Mutating an antibody Fv against a Vibrio OmpA family protein

The site on this Vibrio OmpA family protein posed a mixed chemical problem. It consisted mostly of loops, where aromatic rings lay among small polar residues and glycines, so a binder had to cover greasy surface while satisfying exposed polar groups. Every structure here was computed, and each verdict on binding was drawn from those models without measurement.

Target: MKKYLLSMMFIAMPAIGALEKSGTTQVDSVLSYSVFGSGDLTFNIKDRLGKCEGGFWFNKNDPGYEANISTLLSAFHANAKVNVQGHSEQRWAGSHSNYCHLYLIRLVK

Starting Fv: VH: QVQLQQSGDDLVKPGASVKLSCKASGYTFTDSFMDWIKQRPGQGLEWIGRIDPYNGITYYNEIFKGKATLTVDISSSTAYIQLSSLSSEDSAVYFCARTPKSPDLEIYWGQGTSVTVSS VL: DIQMTQSPASLSASVGETVTITCRTSGDINKVLAWYQQKQGKSPQLLVYNADKLADGVPSRFSGSGSVTQYTLKISSLQPEDFGNYYCQHLYLVPFTFGGGTKVEIK

Folding the sequences together gives this model.
């Protein structure tokens, strides 16, 4: 019976990105690039998060791109209350300010 | 330590294209952006654009859209800029710069490649 | 696009003097600004990032300051190796534009 030394090959699991969560706030401004990147869009919130000080970004490589645009613009136009979450480890290429990659935007009443 | 080795200087004719390379070492190639910067003789610096080697997404200064094309080869840790339809205004030194995705790390520049467009 | 107005375009100074270079921006860049030194025939080298953070290996006689739309690079006790060109660049929102440069010459 051959004893194999099982070298546990440490498979580096992808780190779960830091998820930053807002309280209830409002969208403050929206910036949409027509051709820059992959249709990159940014916005910020009135009660900014420290690790997302610049705001939030997303683009057409995100599966929710079109739905998030509709939700964001509805919130901005209506001055609605929102909750926003984004990942702080994926820096946006359009700024060296801290922008978080949008995970979700939630409309609340 | 970070090193960026750029391709050798080039003399090219008007209307031609040229492809310049920037080979990176000393860091994980996909963990940083790669920027390109133009400097004309006796003039200041112009940011051309950047590429994210992780996914190939490019971000161009509008004035270089259509002139410059940024690409990467991840397997060789090499970034490229292709300049098309060359004219005398394209005669410049072209720098690559590794721009970290982390705000705590520093920008490093390559040595530059001189492109001369002669009539 | 955010424009960078760098001044002076040139200055002459003696070794041991303190010099100041200013960069004014057309919009608030939230301190997302870098300073570079470029010696003739060489690539730019990072001196300061985020307006006031000194890059590794840069002598402490270099310092950066400023906020909103006005930023300053100070070189205290100028040394012979400090003569050359200096540039600011914002990294706040694309495109990342540079100042026009300042040539620092020996008097």
């Amino acid at each position: 019976m051959k004893k194999y030394l099982l070298s546990m090959m440490f498979i580096a699991m992808p780190a779960i990105g830091a998820l930053e969560k807002s309280g209830t706030t409002q969208v403050d401004s929206v910036l949409s690039y027509s051709v820059f990147g992959s249709g990159d869009l940014t916005f910020n919130i009135k009660d900014r998060l420290g690790k997302c000080e610049g705001g939030f970004w997303f683009n057409k490589n995100d599966p929710g791109y079109e739905a998030n645009i509709s939700t964001l613009l509805s919130a901005f136009h209506a001055n609605a209350k929102v909750n926003v979450q984004g990942h702080s480890e994926q820096r946006w290429a359009g700024s060296h300010s801290n922008y978080c990659h949008l995970y979700l935007i939630r409309l609340v009443k | 330590q970070v090193q960026l080795q750029q391709s050798g200087d080039d003399l090219v004719k008007p209307g031609a294209s040229v492809k310049l390379s920037c080979k990176a070492s000393g860091y994980t190639f996909t963990d940083s952006f790669m920027d390109w910067i133009k400097q004309r003789p006796g003039q200041g610096l112009e940011w051309i654009g950047r590429i994210d080697p992780y996914n190939g997404i490019t971000y161009y200064n509008e004035i270089f859209k259509g002139k410059a094309t940024l690409t990467v080869d991840i397997s060789s840790s090499t970034a490229y800029i292709q300049l098309s339809s060359l004219s005398s205004e394209d005669s410049a030194v072209y720098f690559c710069a590794r721009t970290p995705k982390s705000p705590d790390l520093e920008i490093y520049w390559g040595q530059g490649t001189s492109v001369t467009v002669s009539s | 696009d955010i424009q960078m107005t760098q001044s002076p375009a040139s200055l002459s100074a003696s070794v041991g003097e303190t010099v100041t270079i200013t960069c004014r921006t057309s919009g608030d860049i939230n301190k997302v600004l870098a300073w570079y030194q470029q010696k003739q025939g060489k690539s730019p080298q990072l001196l300061v990032y985020n307006a006031d953070k000194l890059a590794d290996g840069v002598p402490s006689r270099f310092s950066g300051s400023g906020s909103v739309t006005q930023y300053t690079l100070k070189i205290s006790s100028l040394q012979p190796e400090d003569f050359g060109n200096y540039y600011c660049q914002h990294l706040y929102l694309v495109p990342f534009t540079f100042g026009g440069g300042t040539k620092v010459e020996i008097k």

Numbering runs sequentially along each chain. Binder residues are marked heavy or light, and unmarked residues belong to the target. Each design was compared with the parent sequence, the best so far.

Mutating I to D at heavy position 57 left the Fv a stronger predicted binder. The isoleucine had only rested against G37. Aspartate kept that contact and hydrogen-bonded to S38, N59 and N61, which apparently outweighed having the like charge of D40 nearby. This became the parent sequence.

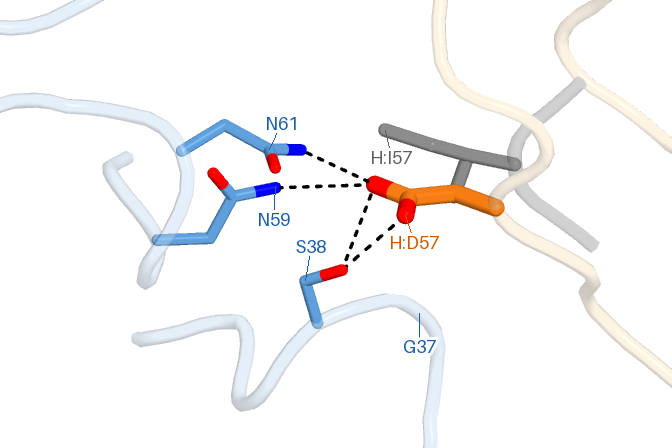
Heavy I to D at 57 beside G37, S38, N59 and N61, with the old side chain gray, the new orange and the target blue. In every panel, a dashed line is a polar contact in that particular model; only those that persist from model to model count as bonds in the text.

The next design combined heavy F to Y at 33, Y to H at 59 and K to F at 101 with light V to D at 32, and it weakened the predicted interaction. Light D32 gained hydrogen bonds to S97, but the binder shifted, and bonds from heavy 59 to D40 and heavy 101 to R91 disappeared. No single mutation could be blamed.

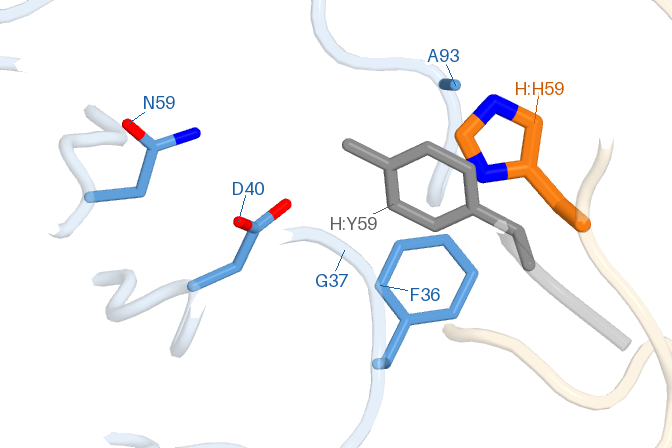
Heavy Y to H at 59 with F36, G37, D40, N59 and A93.

After heavy F to Y at 33 and light V to T at 32, Y to Q at 92 and F to Y at 96, modelled binding deteriorated. New hydrogen bonds reached Y99 and G94, but the Fv moved and heavy R50 lost its hold on A93, perhaps the costlier change.

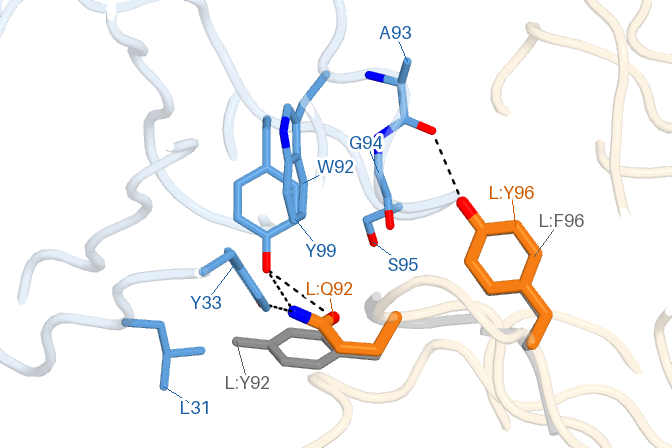
Light Y to Q at 92 and F to Y at 96 near G94, S95 and Y99, with the old binder laid onto the new pose.

Heavy Y to I at 59, P to Y at 100 and K to H at 101, with light V to L at 32, made a far weaker predicted binder. The parent had used these positions to engage F36, R91 and H96, among others. The variant could not be placed reliably, so its contacts were unknown.

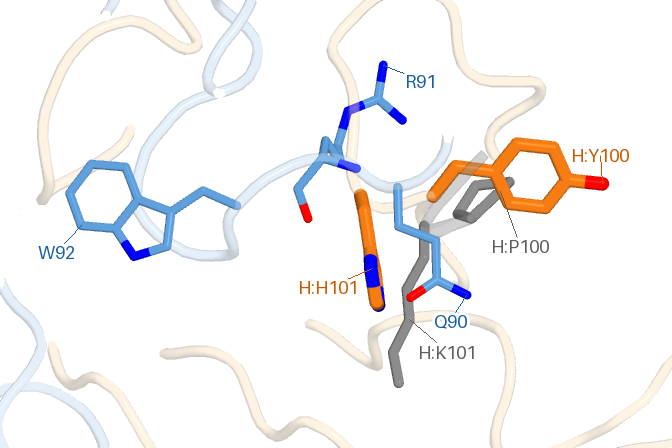
Heavy K to H at 101 and P to Y at 100 near Q90, R91 and W92, laid onto the parent's pose.

Heavy Y to D at 59 and P to E at 103, with light V to H at 32 and F to T at 96, sharply weakened the computed interaction. No trustworthy complex emerged. Removing the rings that had covered F36, G94 and S95, and adding acid near D40, were plausible causes.

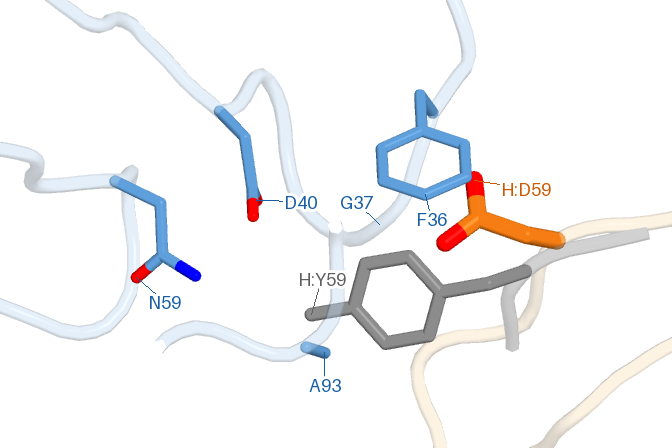
Heavy Y to D at 59 near F36, G37 and D40, laid onto the parent's pose.

With heavy F to L at 33, N to K at 55 and D to H at 57, plus light F to Y at 96, predicted binding fell steeply. The binding position was again uncertain. Giving up the aspartate that had bonded to S38, N59 and N61 may have contributed.

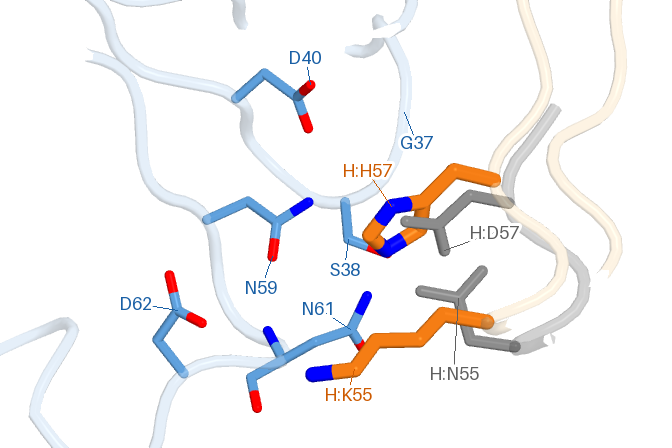
Heavy D to H at 57 and N to K at 55 near S38, N59 and N61, laid onto the parent's pose.

Y to M at heavy position 59 gave an about equally good binder in the prediction. Methionine lost the D40 hydrogen bond and G37 contact, but kept F36 and A93 and reached W92 and G94. A long nonpolar chain seemed able to compensate. The parent sequence stayed.

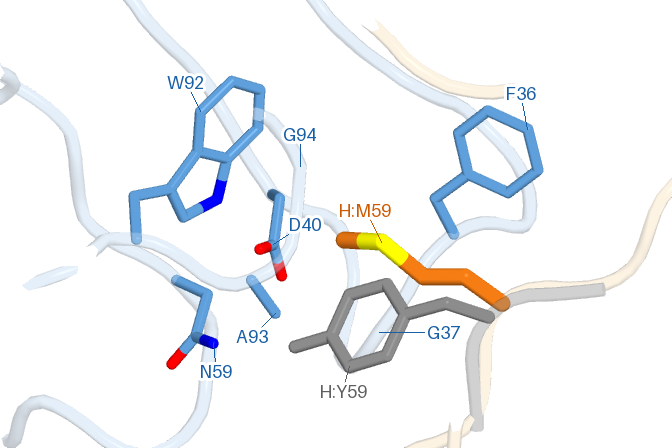
Heavy Y to M at 59 among F36, D40, W92, A93 and G94.

L to I at light position 93 strengthened the predicted interaction. Leucine had lain against W92, while isoleucine only grazed Y33 and G94, although it met W92 in later models. These contacts did not explain the gain. The mutation was carried forward.

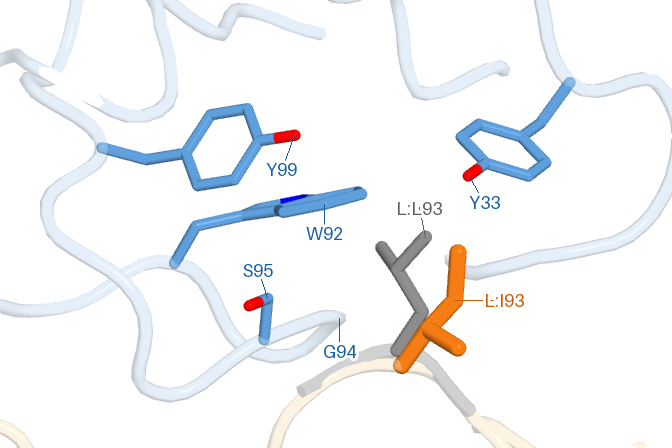
Light L to I at 93 near Y33, W92 and G94.

After P to S at heavy position 103, computed binding deteriorated greatly. Proline had merely brushed E89 and R91, and serine brushed R91, while heavy N55 lost touch with N61. Such small changes hardly explained the drop, though proline may have steadied this version of the loop.

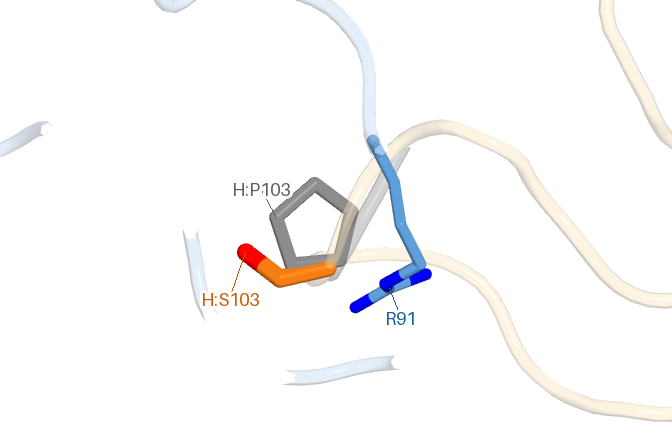
Heavy P to S at 103 near R91, with the old binder laid onto the new pose.

G to R at heavy position 56 left predicted binding about the same. Neither residue made lasting contact with the target, so the added charge apparently had no partner. Glycine was retained.

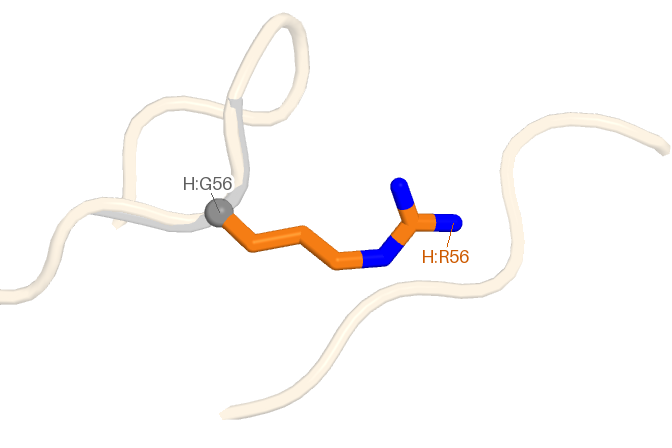
Heavy G to R at 56, with no target residue close enough to draw.

Heavy T to Y at 99, P to T at 100 and P to S at 103, with light Y to F at 92, strengthened the modelled interaction. Heavy Y99 settled against H96, which threonine had only skimmed, and heavy F33 and R50 closed in too. Heavy 100 gave up its backbone bond to R91, while light 92 kept its own to S95. Enclosing H96 may have helped, but the credit belonged to the set, which included a serine unfavorable on its own. All four entered the parent sequence.

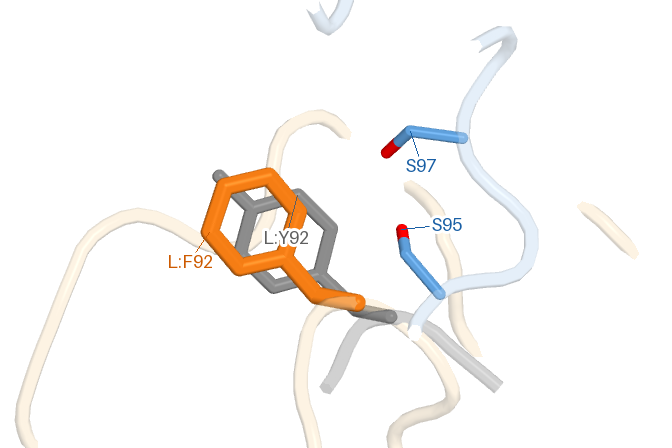
Light Y to F at 92 beside S95 and S97.

Following Y to V at heavy position 59, predicted binding worsened greatly. Tyrosine had spanned F36, G37, D40, A93 and G94, whereas valine touched only F36. Given that methionine had been tolerated, reach seemed to matter more than an aromatic ring.

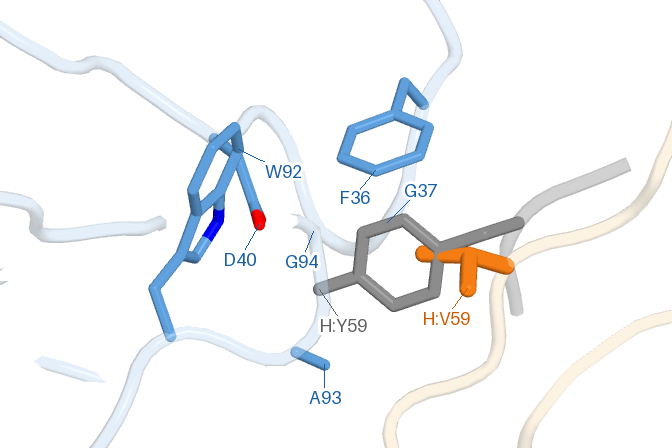
Heavy Y to V at 59 with F36, G37, D40, A93 and G94.

R to F at heavy position 50 produced a much weaker predicted binder. Arginine had hydrogen-bonded to H96 and the A93 backbone. Phenylalanine still touched H96 but could form neither bond, and the Fv shifted, pulling heavy D57 from G37 and S38. The arginine had probably anchored the pose.

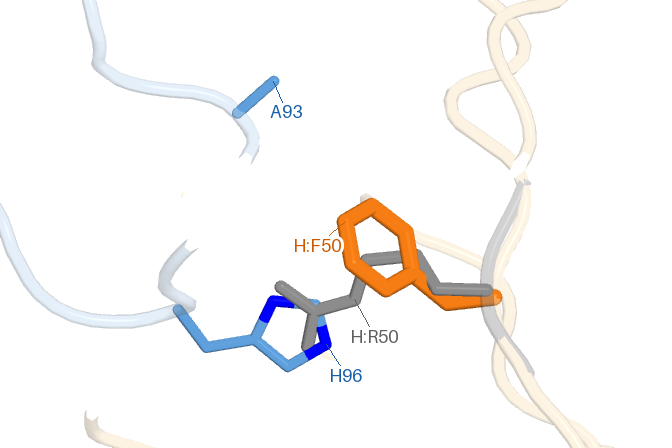
Heavy R to F at 50 near A93 and H96, with the old binder laid onto the new pose.

Heavy D to Q at 57 and T to S at 100, with light I to L at 93 and V to P at 94, greatly weakened the computed interaction. Glutamine bonded to G37 and S38 but missed N59 and N61. Proline, lacking an amide hydrogen, lost the backbone bond to G94. Either loss could have mattered.

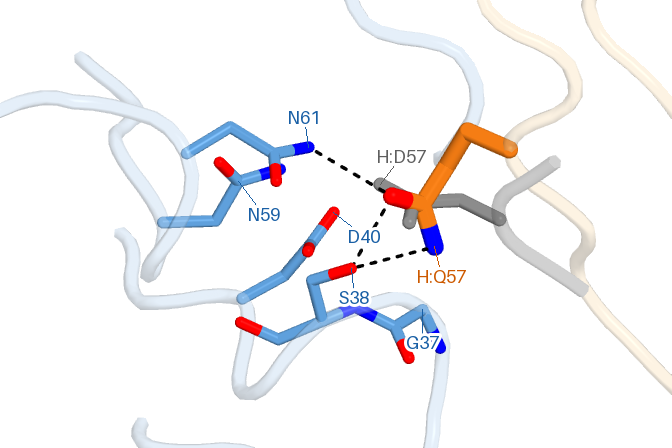
Heavy D to Q at 57 with G37, S38, D40, N59 and N61.

After heavy Y to S at 99 and K to W at 101, with light L to Q at 91 and I to L at 93, predicted binding dropped sharply. Light Q91 added hydrogen bonds to S95 and H96, but the pose moved and heavy 101 lost its bond to R91. Heavy 33, 50 and 99 all loosened around H96, a loss the new bonds seemingly could not offset.

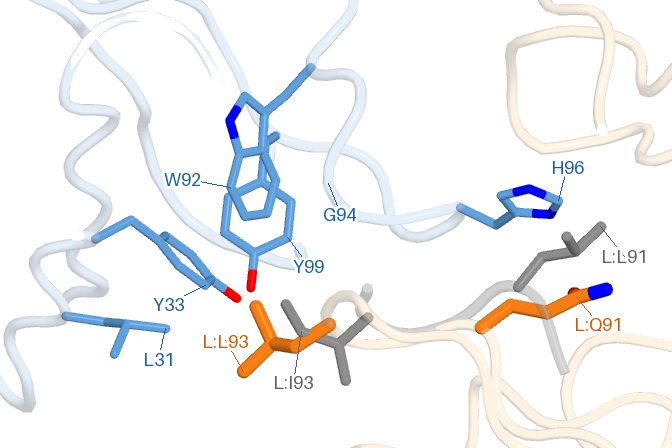
Light I to L at 93 and L to Q at 91 near L31, W92 and H96.

D to I at heavy position 57 left a far weaker binder in the model. Isoleucine lay against G37 and S38, but the hydrogen bonds to S38, N59 and N61 vanished. This reversal supported the inference that the patch favored a hydrogen-bond acceptor.

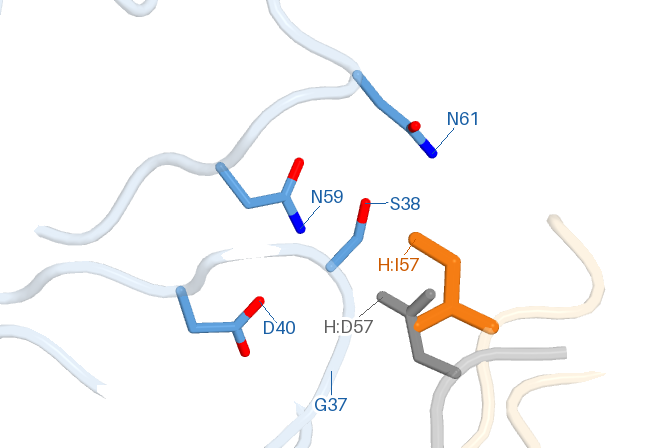
Heavy D to I at 57 with G37, S38, D40, N59 and N61.

The best design carried heavy D57, Y99, T100 and S103 with light F92 and I93. It had a confidently modelled interface and was predicted to bind far better than the start.

Final Fv: VH: QVQLQQSGDDLVKPGASVKLSCKASGYTFTDSFMDWIKQRPGQGLEWIGRIDPYNGDTYYNEIFKGKATLTVDISSSTAYIQLSSLSSEDSAVYFCARYTKSSDLEIYWGQGTSVTVSS VL: DIQMTQSPASLSASVGETVTITCRTSGDINKVLAWYQQKQGKSPQLLVYNADKLADGVPSRFSGSGSVTQYTLKISSLQPEDFGNYYCQHLFIVPFTFGGGTKVEIK

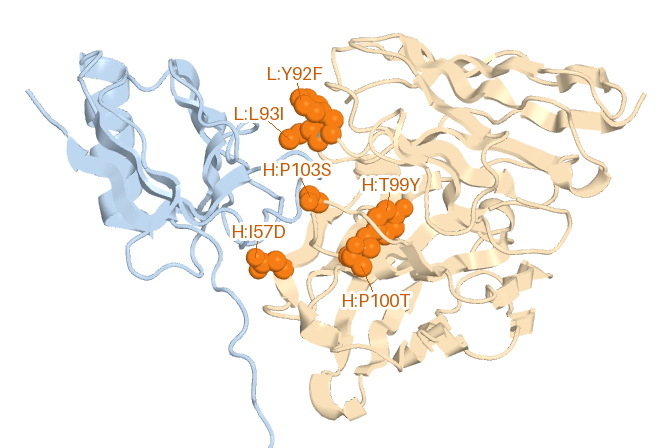
The final complex, with the target pale blue, the binder pale orange and the mutated side chains as orange spheres.

The predictions favored aspartate at heavy 57 for S38, N59 and N61, arginine at heavy 50 for A93 and H96, and a long side chain, tyrosine or methionine, at heavy 59 across F36 and A93. Isoleucine was preferred to leucine at light 93. The best model also surrounded H96 with heavy F33 and Y99, covered G94 with light V94 and F96, and made backbone bonds through heavy 58 and 101 and light 91, 92 and 94, though these features were never tested singly. The predictions argued against shortening heavy 59, putting nonpolar residues at heavy 50 or 57, and replacing heavy P103 with serine on its own.